Fitting a nanobody to the helical face of an acylphosphatase

A site built mostly from helices poses an awkward chemical problem. Much of its backbone is already hydrogen-bonded, so a binder must work largely with side chains, covering the aromatic ones without stranding the charged ones beside them. The acylphosphatase of Geotalea uraniireducens offered such a surface to a 117-residue nanobody.

Target sequence: MKIRAMVTVKGMVQGVNFRRYTQQTAMRFNVSGWVKNLPNGSVAGCFEGEENDVAALIDWCRQGPGSARVSGVEVERGEFTGEFDDFHIAY

Starting nanobody: QLQLVESGGGLVQAGGSMRLSCAASGFSDIVVAGWHRQAPGKQRELVAKIYYSITKYDDSVKGRFTISRDNTKNTVYLQMNSLKVEDTAVYYCAADAFRDGDLPEYWGQGTQVTVSS

A model of the two together, with the target as the first chain:
């Protein structure tokens, strides 16, 4: 079953290549969508794919790259749209 | 130093079984591990990958091949059953360690699997 998840990653997560690592992990997990930096210092994302693959990407985000310090991940589940054909960094 | 070393390849008759191993050294956290293969004159193709408890397989090997890993030995396995002549290829182990290093993906040297009829 394919799903959509809107994600907000909180902590020391900007300036540490979080978006680049998320993009590459998403591609390995066959997850489409995007990530971007928010003005408040969080990273937001929209993840679409098979439910277990999206869940795996979210679990990856809970730890993040070694230079990040993730304090929390907020997730809002939605319905799959199919609007994305890749995973990109948004601005 | 990060290294992947494959073993277990060789000659096997069609219908037989073989287990490949990939020993990983120097990795602190492997996020994705996988097996690829390249037959003569063909492009390298994904055979199987594993991340967390999730396994993915190419359709040509589903039900015949099983990927697994042993985190205590830092080793990835490919159990190959019901082998066919078309499974003949060089098999490569690959790993991604997205948390601790640069991209790209790390690769082993490859191990030859030859399936005879």
């Amino acid at each position: 079953m394919k799903i959509r998840a809107m994600v907000t990653v909180k902590g020391m997560v900007q300036g540490v290549n979080f978006r680049r690592y998320t993009q590459q992990t998403a591609m390995r997990f066959n997850v489409s969508g995007w990530v971007k930096n928010l003005p408040n210092g969080s990273v937001a994302g929209c993840f679409e794919g098979e439910e277990n693959d999206v869940a795996a990407l979210i679990d990856w985000c809970r730890q993040g790259p070694g230079s990040a310090r993730v304090s929390g991940v907020e997730v809002e589940r939605g319905e799959f749209t199919g609007e994305f054909d890749d995973f990109h960094i948004a601005y | 130093q990060l290294q992947l070393v494959e073993s277990g390849g060789g000659l096997v008759q069609a219908g037989g079984s073989m287990r490949l191993s990939c020993a990983a050294s120097g990795f602190s956290d492997i996020v994705v591990a996988g097996w690829h293969r390249q037959a003569p004159g063909k492009q390298r193709e994904l055979v199987a990958k594993i991340y967390y408890s999730i396994t993915k397989y190419d359709d040509s090997v589903k039900g015949r091949f099983t990927i697994s890993r042993d985190n205590t030995k830092n080793t990835v396995y490919l159990q190959m059953n019901s082998l066919k002549v078309e499974d003949t290829a060089v098999y490569y182990c690959a790993a991604d360690a997205f948390r601790d290093g640069d991209l790209p993906e790390y690769w082993g040297q490859g191990t030859q699997v030859t399936v005879s009829s």

All the structures and binding outcomes here were computed, and none was measured. Numbering runs sequentially along each chain and follows no antibody scheme. A script chose the changes, always in the nanobody and always on the best design so far; the residues named as their contact partners belong to the target.

The first mutant combined Y52→V in CDR2 with R99→S and L103→Y in CDR3. Y52 had rested on the target's F29 and A56, and L103 on Q24. R99 had lain against W60 and Q63 and hydrogen-bonded to the backbone of W60, G64 and G66. The model flagged the mutant as probably far looser than the starting design. It had no reliable pose, and although losing the long, polar reach of R99 seemed a plausible cause, the changes could not be separated.

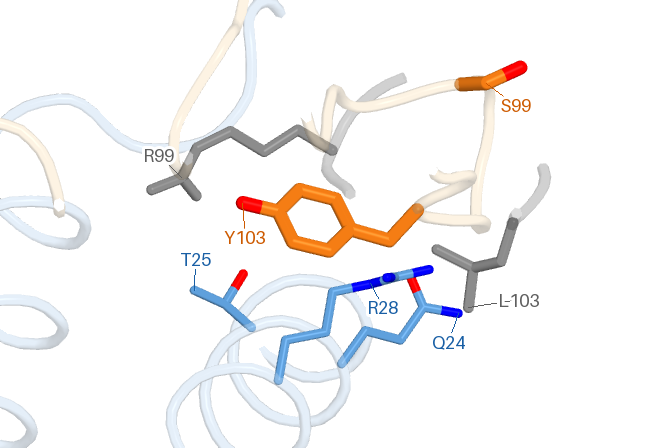
R99→S and L103→Y near target Q24, T25 and R28, with the old binder overlaid on the new pose (old side chains gray, new ones orange, target residues blue). Only one of the repeated predictions is pictured each time, with dashes for its possible hydrogen bonds; the discussion ignores those that don't recur across predictions.

Next came V32→M and A33→V in CDR1. V32 had touched the target's R28 and F29, while A33 had no steady partner. Against the starting design, the pair lost on predicted binding. M32 kept only R28, and the binder's F98 came off that arginine, although its D102 gained a backbone hydrogen bond to Y21. The longer methionine may have fitted less neatly beside F29.

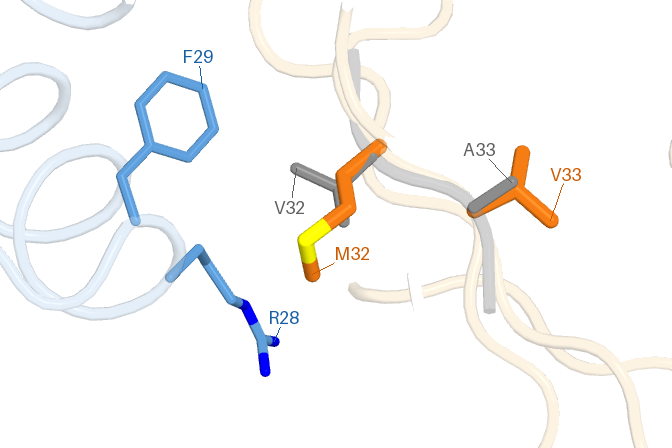
V32→M and A33→V with target R28 and F29.

F98→H replaced a CDR3 ring that had packed against Q24, T25 and R28 on a target helix. By the model's reckoning, this was a weaker binder. H98 lay against W60 and hydrogen-bonded to it. New polar contacts appeared, including a salt bridge from binder D102 to R20, but binder V31 left W60 and R99 lost Q63 and G64. The smaller, more polar ring apparently rearranged the loop at a net cost.

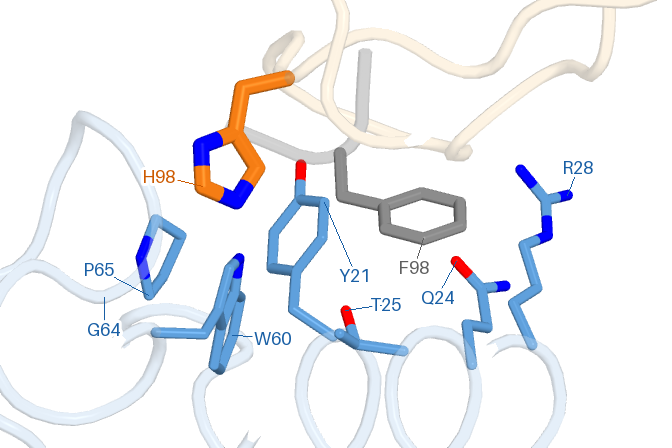
F98→H among target Y21, Q24, T25, R28 and W60.

Y52→F and R99→G took the hydroxyl from the ring on target F29 and A56, and removed the side chain lying along W60 and Q63. Relative to the starting design, the mutant was predicted to bind far worse. No dependable pose emerged. This again suggested that the starting arrangement relied on R99, and glycine may also have made CDR3 too flexible.

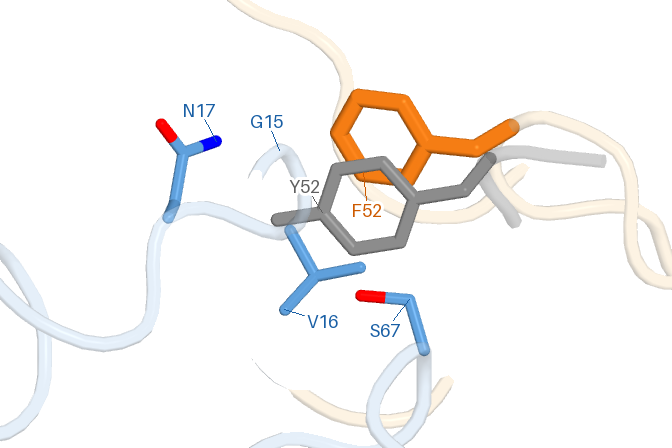
Y52→F near target G15, V16, N17 and S67, with the old binder overlaid on the new pose.

V31→L enlarged a CDR1 contact with target F29 and W60, and G101→W added an indole where the CDR3 backbone had hydrogen-bonded to Y21. Predicted binding was about indistinguishable from the start, so neither change was kept. L31 held the same partners, while W101 spread over Y21, Q24, T25 and R28 and hydrogen-bonded to T25. The binder's V32, D96 and F98 each gave up some packing, which perhaps cancelled the gain.

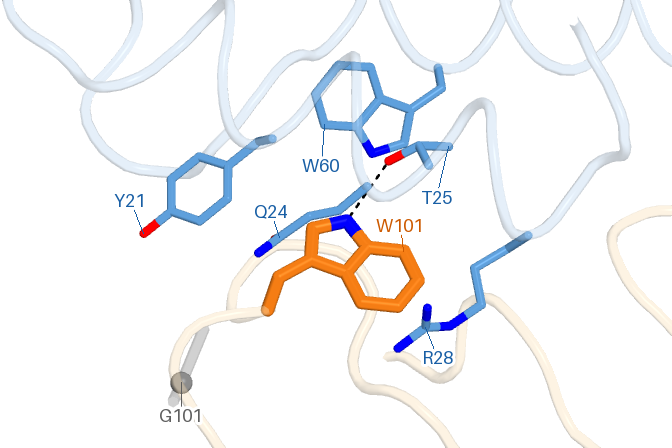
G101→W near target Y21, Q24, T25, R28 and W60, with the old binder overlaid on the new pose.

The next mutant carried V32→Q, Y51→G and Y52→F. All three old residues had touched target F29. V32 had also met R28, both CDR2 tyrosines had met A56, and Y51 had hydrogen-bonded to D53. Against the starting design, the combination won on predicted binding, and it became the best design so far.

The nanobody shifted. Q32 stayed on F29, G51 had no steady partner, and F52 moved to D59 and Q63. Binder S53 now hydrogen-bonded to D59 through both backbone and side chain, and binder D29 reached the backbone of G66, while the old contacts of binder K49, I54 and K56 were lost. Removing the bulky Y51 may have let CDR2 settle around the D59 carboxylate, though that change was never tested alone.

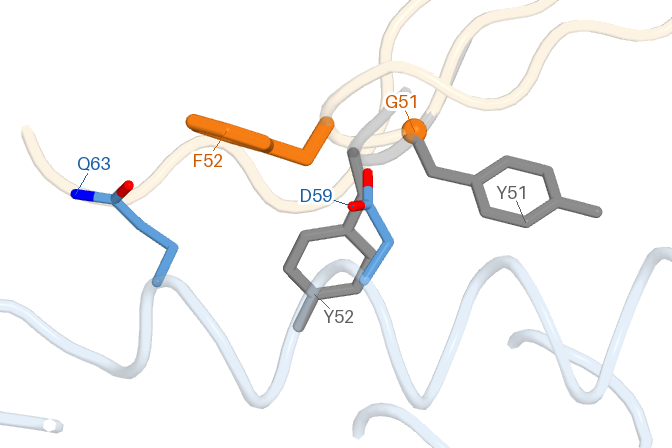
Y52→F and Y51→G near target D59 and Q63, with the old binder overlaid on the new pose.

On this background came S53→H, F98→L and G101→T. S53 had held target D59, F98 had by now settled on Y21 and Q24, and the G101 backbone had hydrogen-bonded to R20 and Q24. The model judged this a far weaker binder than the best design so far. It could not be placed with confidence, perhaps because small residues at close polar contacts had been enlarged in two loops at once.

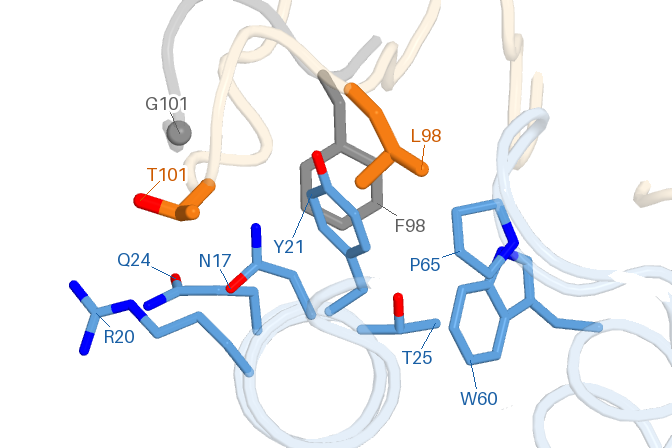
F98→L and G101→T with target R20, Y21, Q24, T25 and W60.

Q32→T and F52→Q altered the CDR1 contact with target F29 and the CDR2 ring on D59 and Q63. Relative to the best design so far, the pair was predicted to bind worse. T32 still touched F29, and Q52 reached D59, W60 and Q63, but binder V31 lost F29. A flexible amide may have been a poor substitute for a flat, nonpolar ring, even with more neighbours.

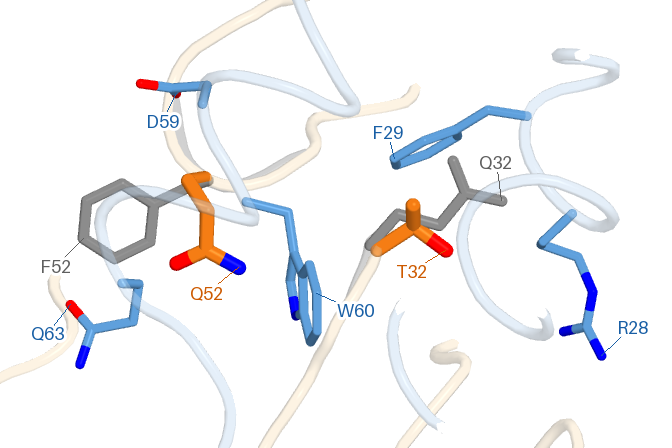
F52→Q and Q32→T with target R28, F29, D59, W60 and Q63.

A33→V returned, now with I54→V in CDR2. A33 had lacked any lasting contact, and I54 had leaned on target A55 and D59. The model flagged the mutant as probably tighter, and both changes were carried forward. V33 still had no steady partner, but V54 sat on A56 and D59 and made a backbone hydrogen bond to D59, while the backbone of binder T55 bonded to N52. The shorter side chain plausibly let the CDR2 main chain approach the helix, though an indirect contribution from V33 remained possible.

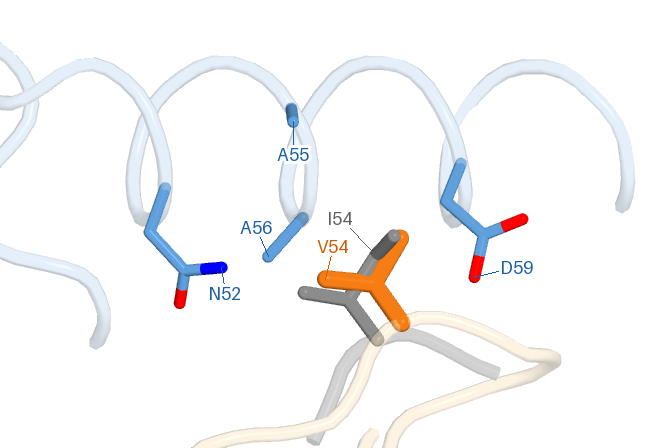
I54→V with target N52, A55, A56 and D59.

E105→R reversed the charge of a CDR3 residue that by then only grazed target R28. Against the best design so far, it lost heavily on computed binding, and no trustworthy pose was found. So slight a contact did not explain so large an effect. One possibility was repulsion from R28, since charges act beyond touching distance.

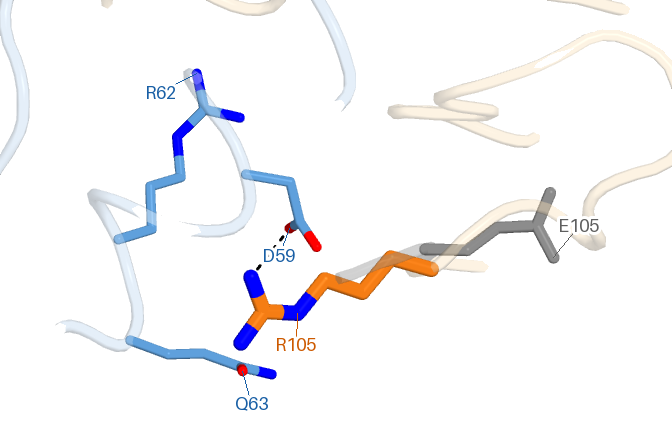
E105→R near target D59, R62 and Q63, with the old binder overlaid on the new pose.

D29→L, G51→Y and L103→W changed all three loops. D29 had hydrogen-bonded to the target's G66 backbone, G51 had brushed D59, and L103 had packed along Q24 and R28, with a backbone bond to R28. By the model's reckoning, the mutant was far weaker. The pose shifted, with Y51 back on F29, A56 and D53, L29 on Q63, and W103 extending to Y21 and W60. Binder V31 lost W60, Q32 lost F29, and F52 lost a backbone bond to D59. The tyrosine may have drawn CDR2 back toward its original seat.

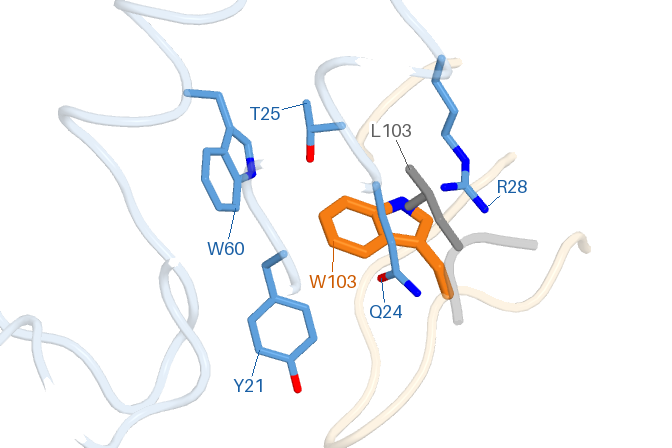
L103→W with target Y21, Q24, T25, R28 and W60.

Q32→L, F98→P and P104→H followed. Q32 had rested on target F29, F98 had covered Y21, Q24 and W60, and P104 had skimmed R28. This mutant was expected to bind far worse than the best design so far. L32 and H104 made much the same contacts as before, but P98 kept only Y21, and binder F52 and V54 lost their backbone bonds to D59. Proline removes the aromatic ring and constrains the main chain, and that disturbance may have spread across the interface.

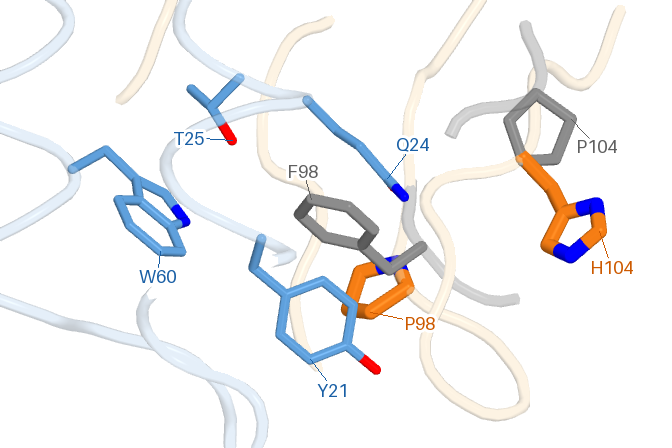
F98→P and P104→H with target Y21, Q24, T25 and W60.

F98→Y added just a hydroxyl to the ring that lay against target Y21, Q24 and W60. The prediction flagged it as probably far looser than the best design so far. Y98 hydrogen-bonded to T25, W60 and the backbone of Y21, yet no longer packed against Q24. Those bonds presumably did not repay the cost of stripping water from the hydroxyl and making room for it.

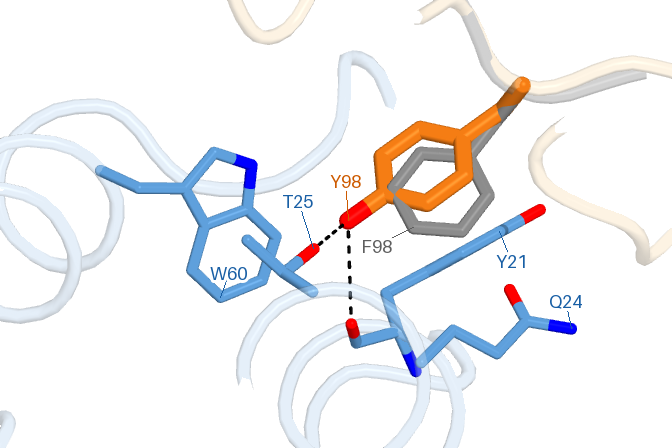
F98→Y with target Y21, Q24, T25 and W60.

Another mutant joined Q32→M, G51→Q and F98→P, replacing the contact with target F29, the glycine just within reach of D59, and the ring on Y21, Q24 and W60. Against the best design so far, it lost on predicted binding by a wide margin. Its pose was too uncertain to interpret, though the result agreed with the other replacements of F98.

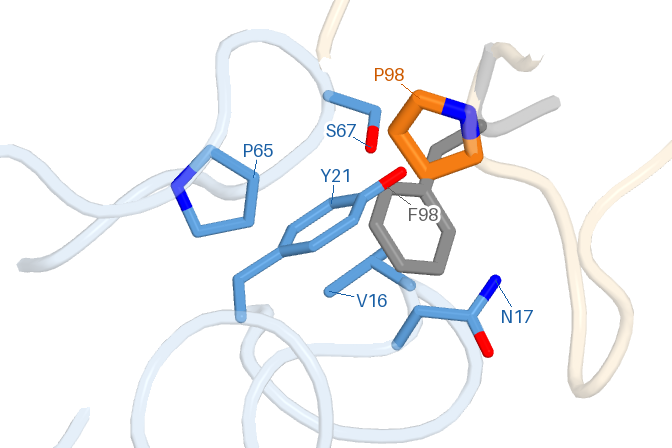
F98→P near target V16, N17, Y21, P65 and S67, with the old binder overlaid on the new pose.

P104→T exchanged a CDR3 proline that had made only glancing contact with target R28. The model reckoned this a stronger binder, and it became the best design so far. T104 itself had no steady partner. The backbone hydrogen bond of neighbouring L103 switched from R28 to Q24, binder V54 gained A55, and F98 came off W60. The benefit therefore seemed indirect, perhaps from freeing the loop of proline's restricted geometry.

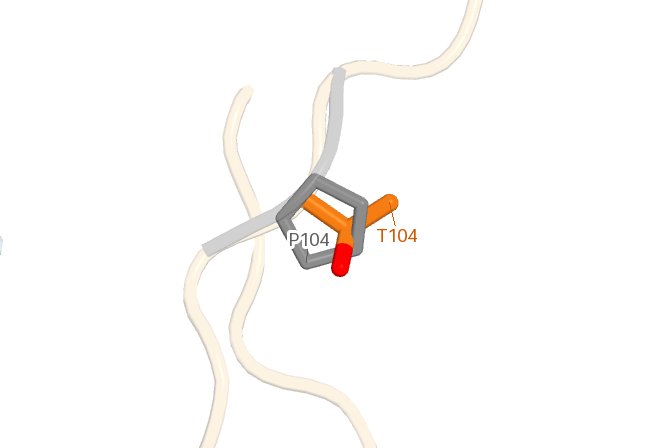
P104→T, with no target residue close enough to be drawn.

D29→W and D102→Y put aromatic rings in place of two carboxylates, one hydrogen-bonded to the target's G66 backbone and the other paired with R20. Relative to the best design so far, the mutant was predicted to bind worse. W29 lay across Y21, W60, G64 and P65, while Y102 scarcely reached R20 and Q24, and binder F52 and V54 lost some packing. The added surface apparently did not make up for the missing polar contacts.

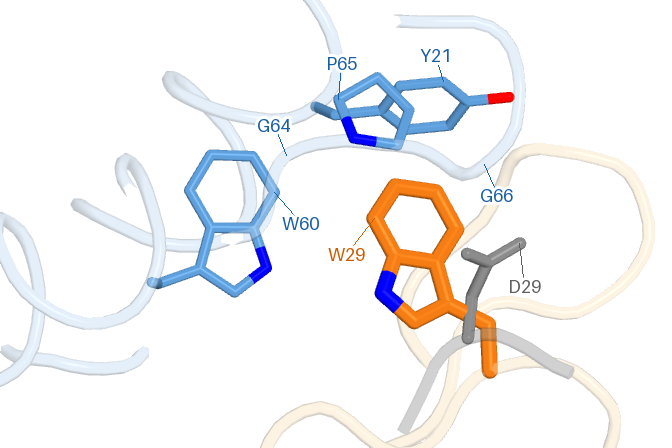
D29→W with target Y21, W60, G64, P65 and G66.

V31→Q and G101→M changed the valine on target F29 and W60 and the glycine whose backbone had bonded to R20 and Q24. The prediction was for far looser binding than in the best design so far, with no convincing pose. An amide may have suited the aromatic patch poorly, or methionine may have disturbed the CDR3 turn, although tryptophan at 101 had been tolerated in the earlier arrangement.

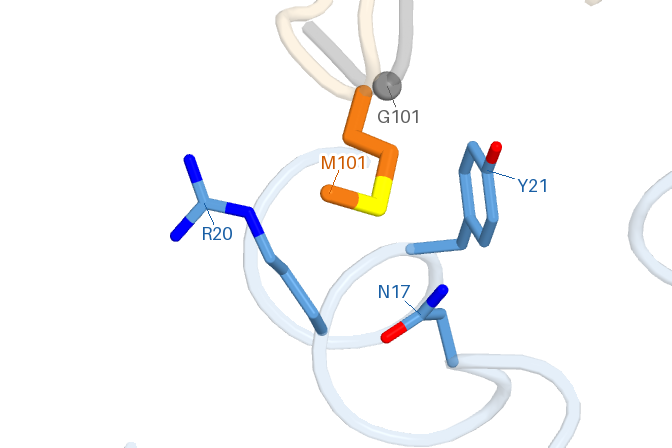
G101→M with target N17, R20 and Y21.

G51→Y, F52→G and S53→R rewrote the stretch of CDR2 facing target D59. G51 had brushed that residue, F52 and S53 had hydrogen-bonded to it, and the F52 ring had covered D59 and Q63. Against the best design so far, the trio lost on modelled binding. Y51 returned to F29, D53 and A56, and G52 hardly touched D59. R53 formed a salt bridge with D59 but sat near the positive R62, and binder V54 lost its backbone bond to D59. The new ion pair seemingly could not offset the missing ring and backbone bonds.

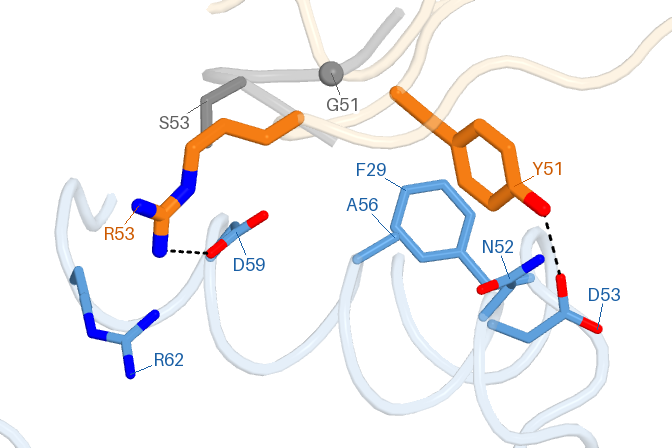
G51→Y and S53→R with target F29, N52, D53, A56, D59 and R62.

The best design overall was thus the one completed by P104→T, which also carried V32→Q, A33→V, Y51→G, Y52→F and I54→V. It was predicted to bind far better than the start, with a confidently modelled interface.

Final nanobody: QLQLVESGGGLVQAGGSMRLSCAASGFSDIVQVGWHRQAPGKQRELVAKIGFSVTKYDDSVKGRFTISRDNTKNTVYLQMNSLKVEDTAVYYCAADAFRDGDLTEYWGQGTQVTVSS

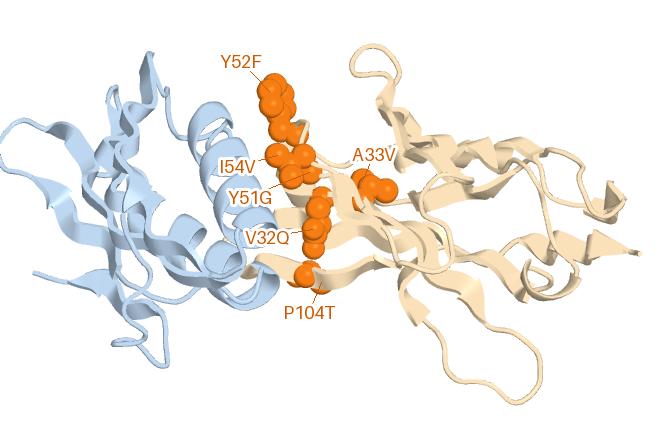
The whole final complex, with the target pale blue, the binder pale orange and the side chains that differ from the start as orange spheres.

Taken together, the predictions favored a CDR2 lying close against target D59, with hydrogen bonds from the backbones of binder residues 52 to 54 and from the S53 hydroxyl. That arrangement went with glycine at 51, phenylalanine at 52 and a compact valine at 54. Beside it, binder T55 bonded to target N52, and binder K56 once more paired with target D53. In CDR1, they favored an aliphatic residue at 31 on target F29 and W60, glutamine at 32 beside F29, and aspartate at 29 reaching the G66 backbone.

In CDR3, they favored phenylalanine at 98 against target Y21 and Q24, where histidine and tyrosine each lowered predicted binding on their own. Binder G101 and L103 supplied backbone hydrogen bonds, and threonine was preferred to proline at 104. The target's arginines were best met with acids: D96 for R28, D102 for R20, and glutamate rather than arginine at 105. Mutants that restored tyrosine at 51 or put proline at 98 fared poorly, though always alongside other changes. No mutant that introduced a tryptophan improved predicted binding, and the gains on this surface appeared to come mainly from letting the binder's backbone sit well against the helices.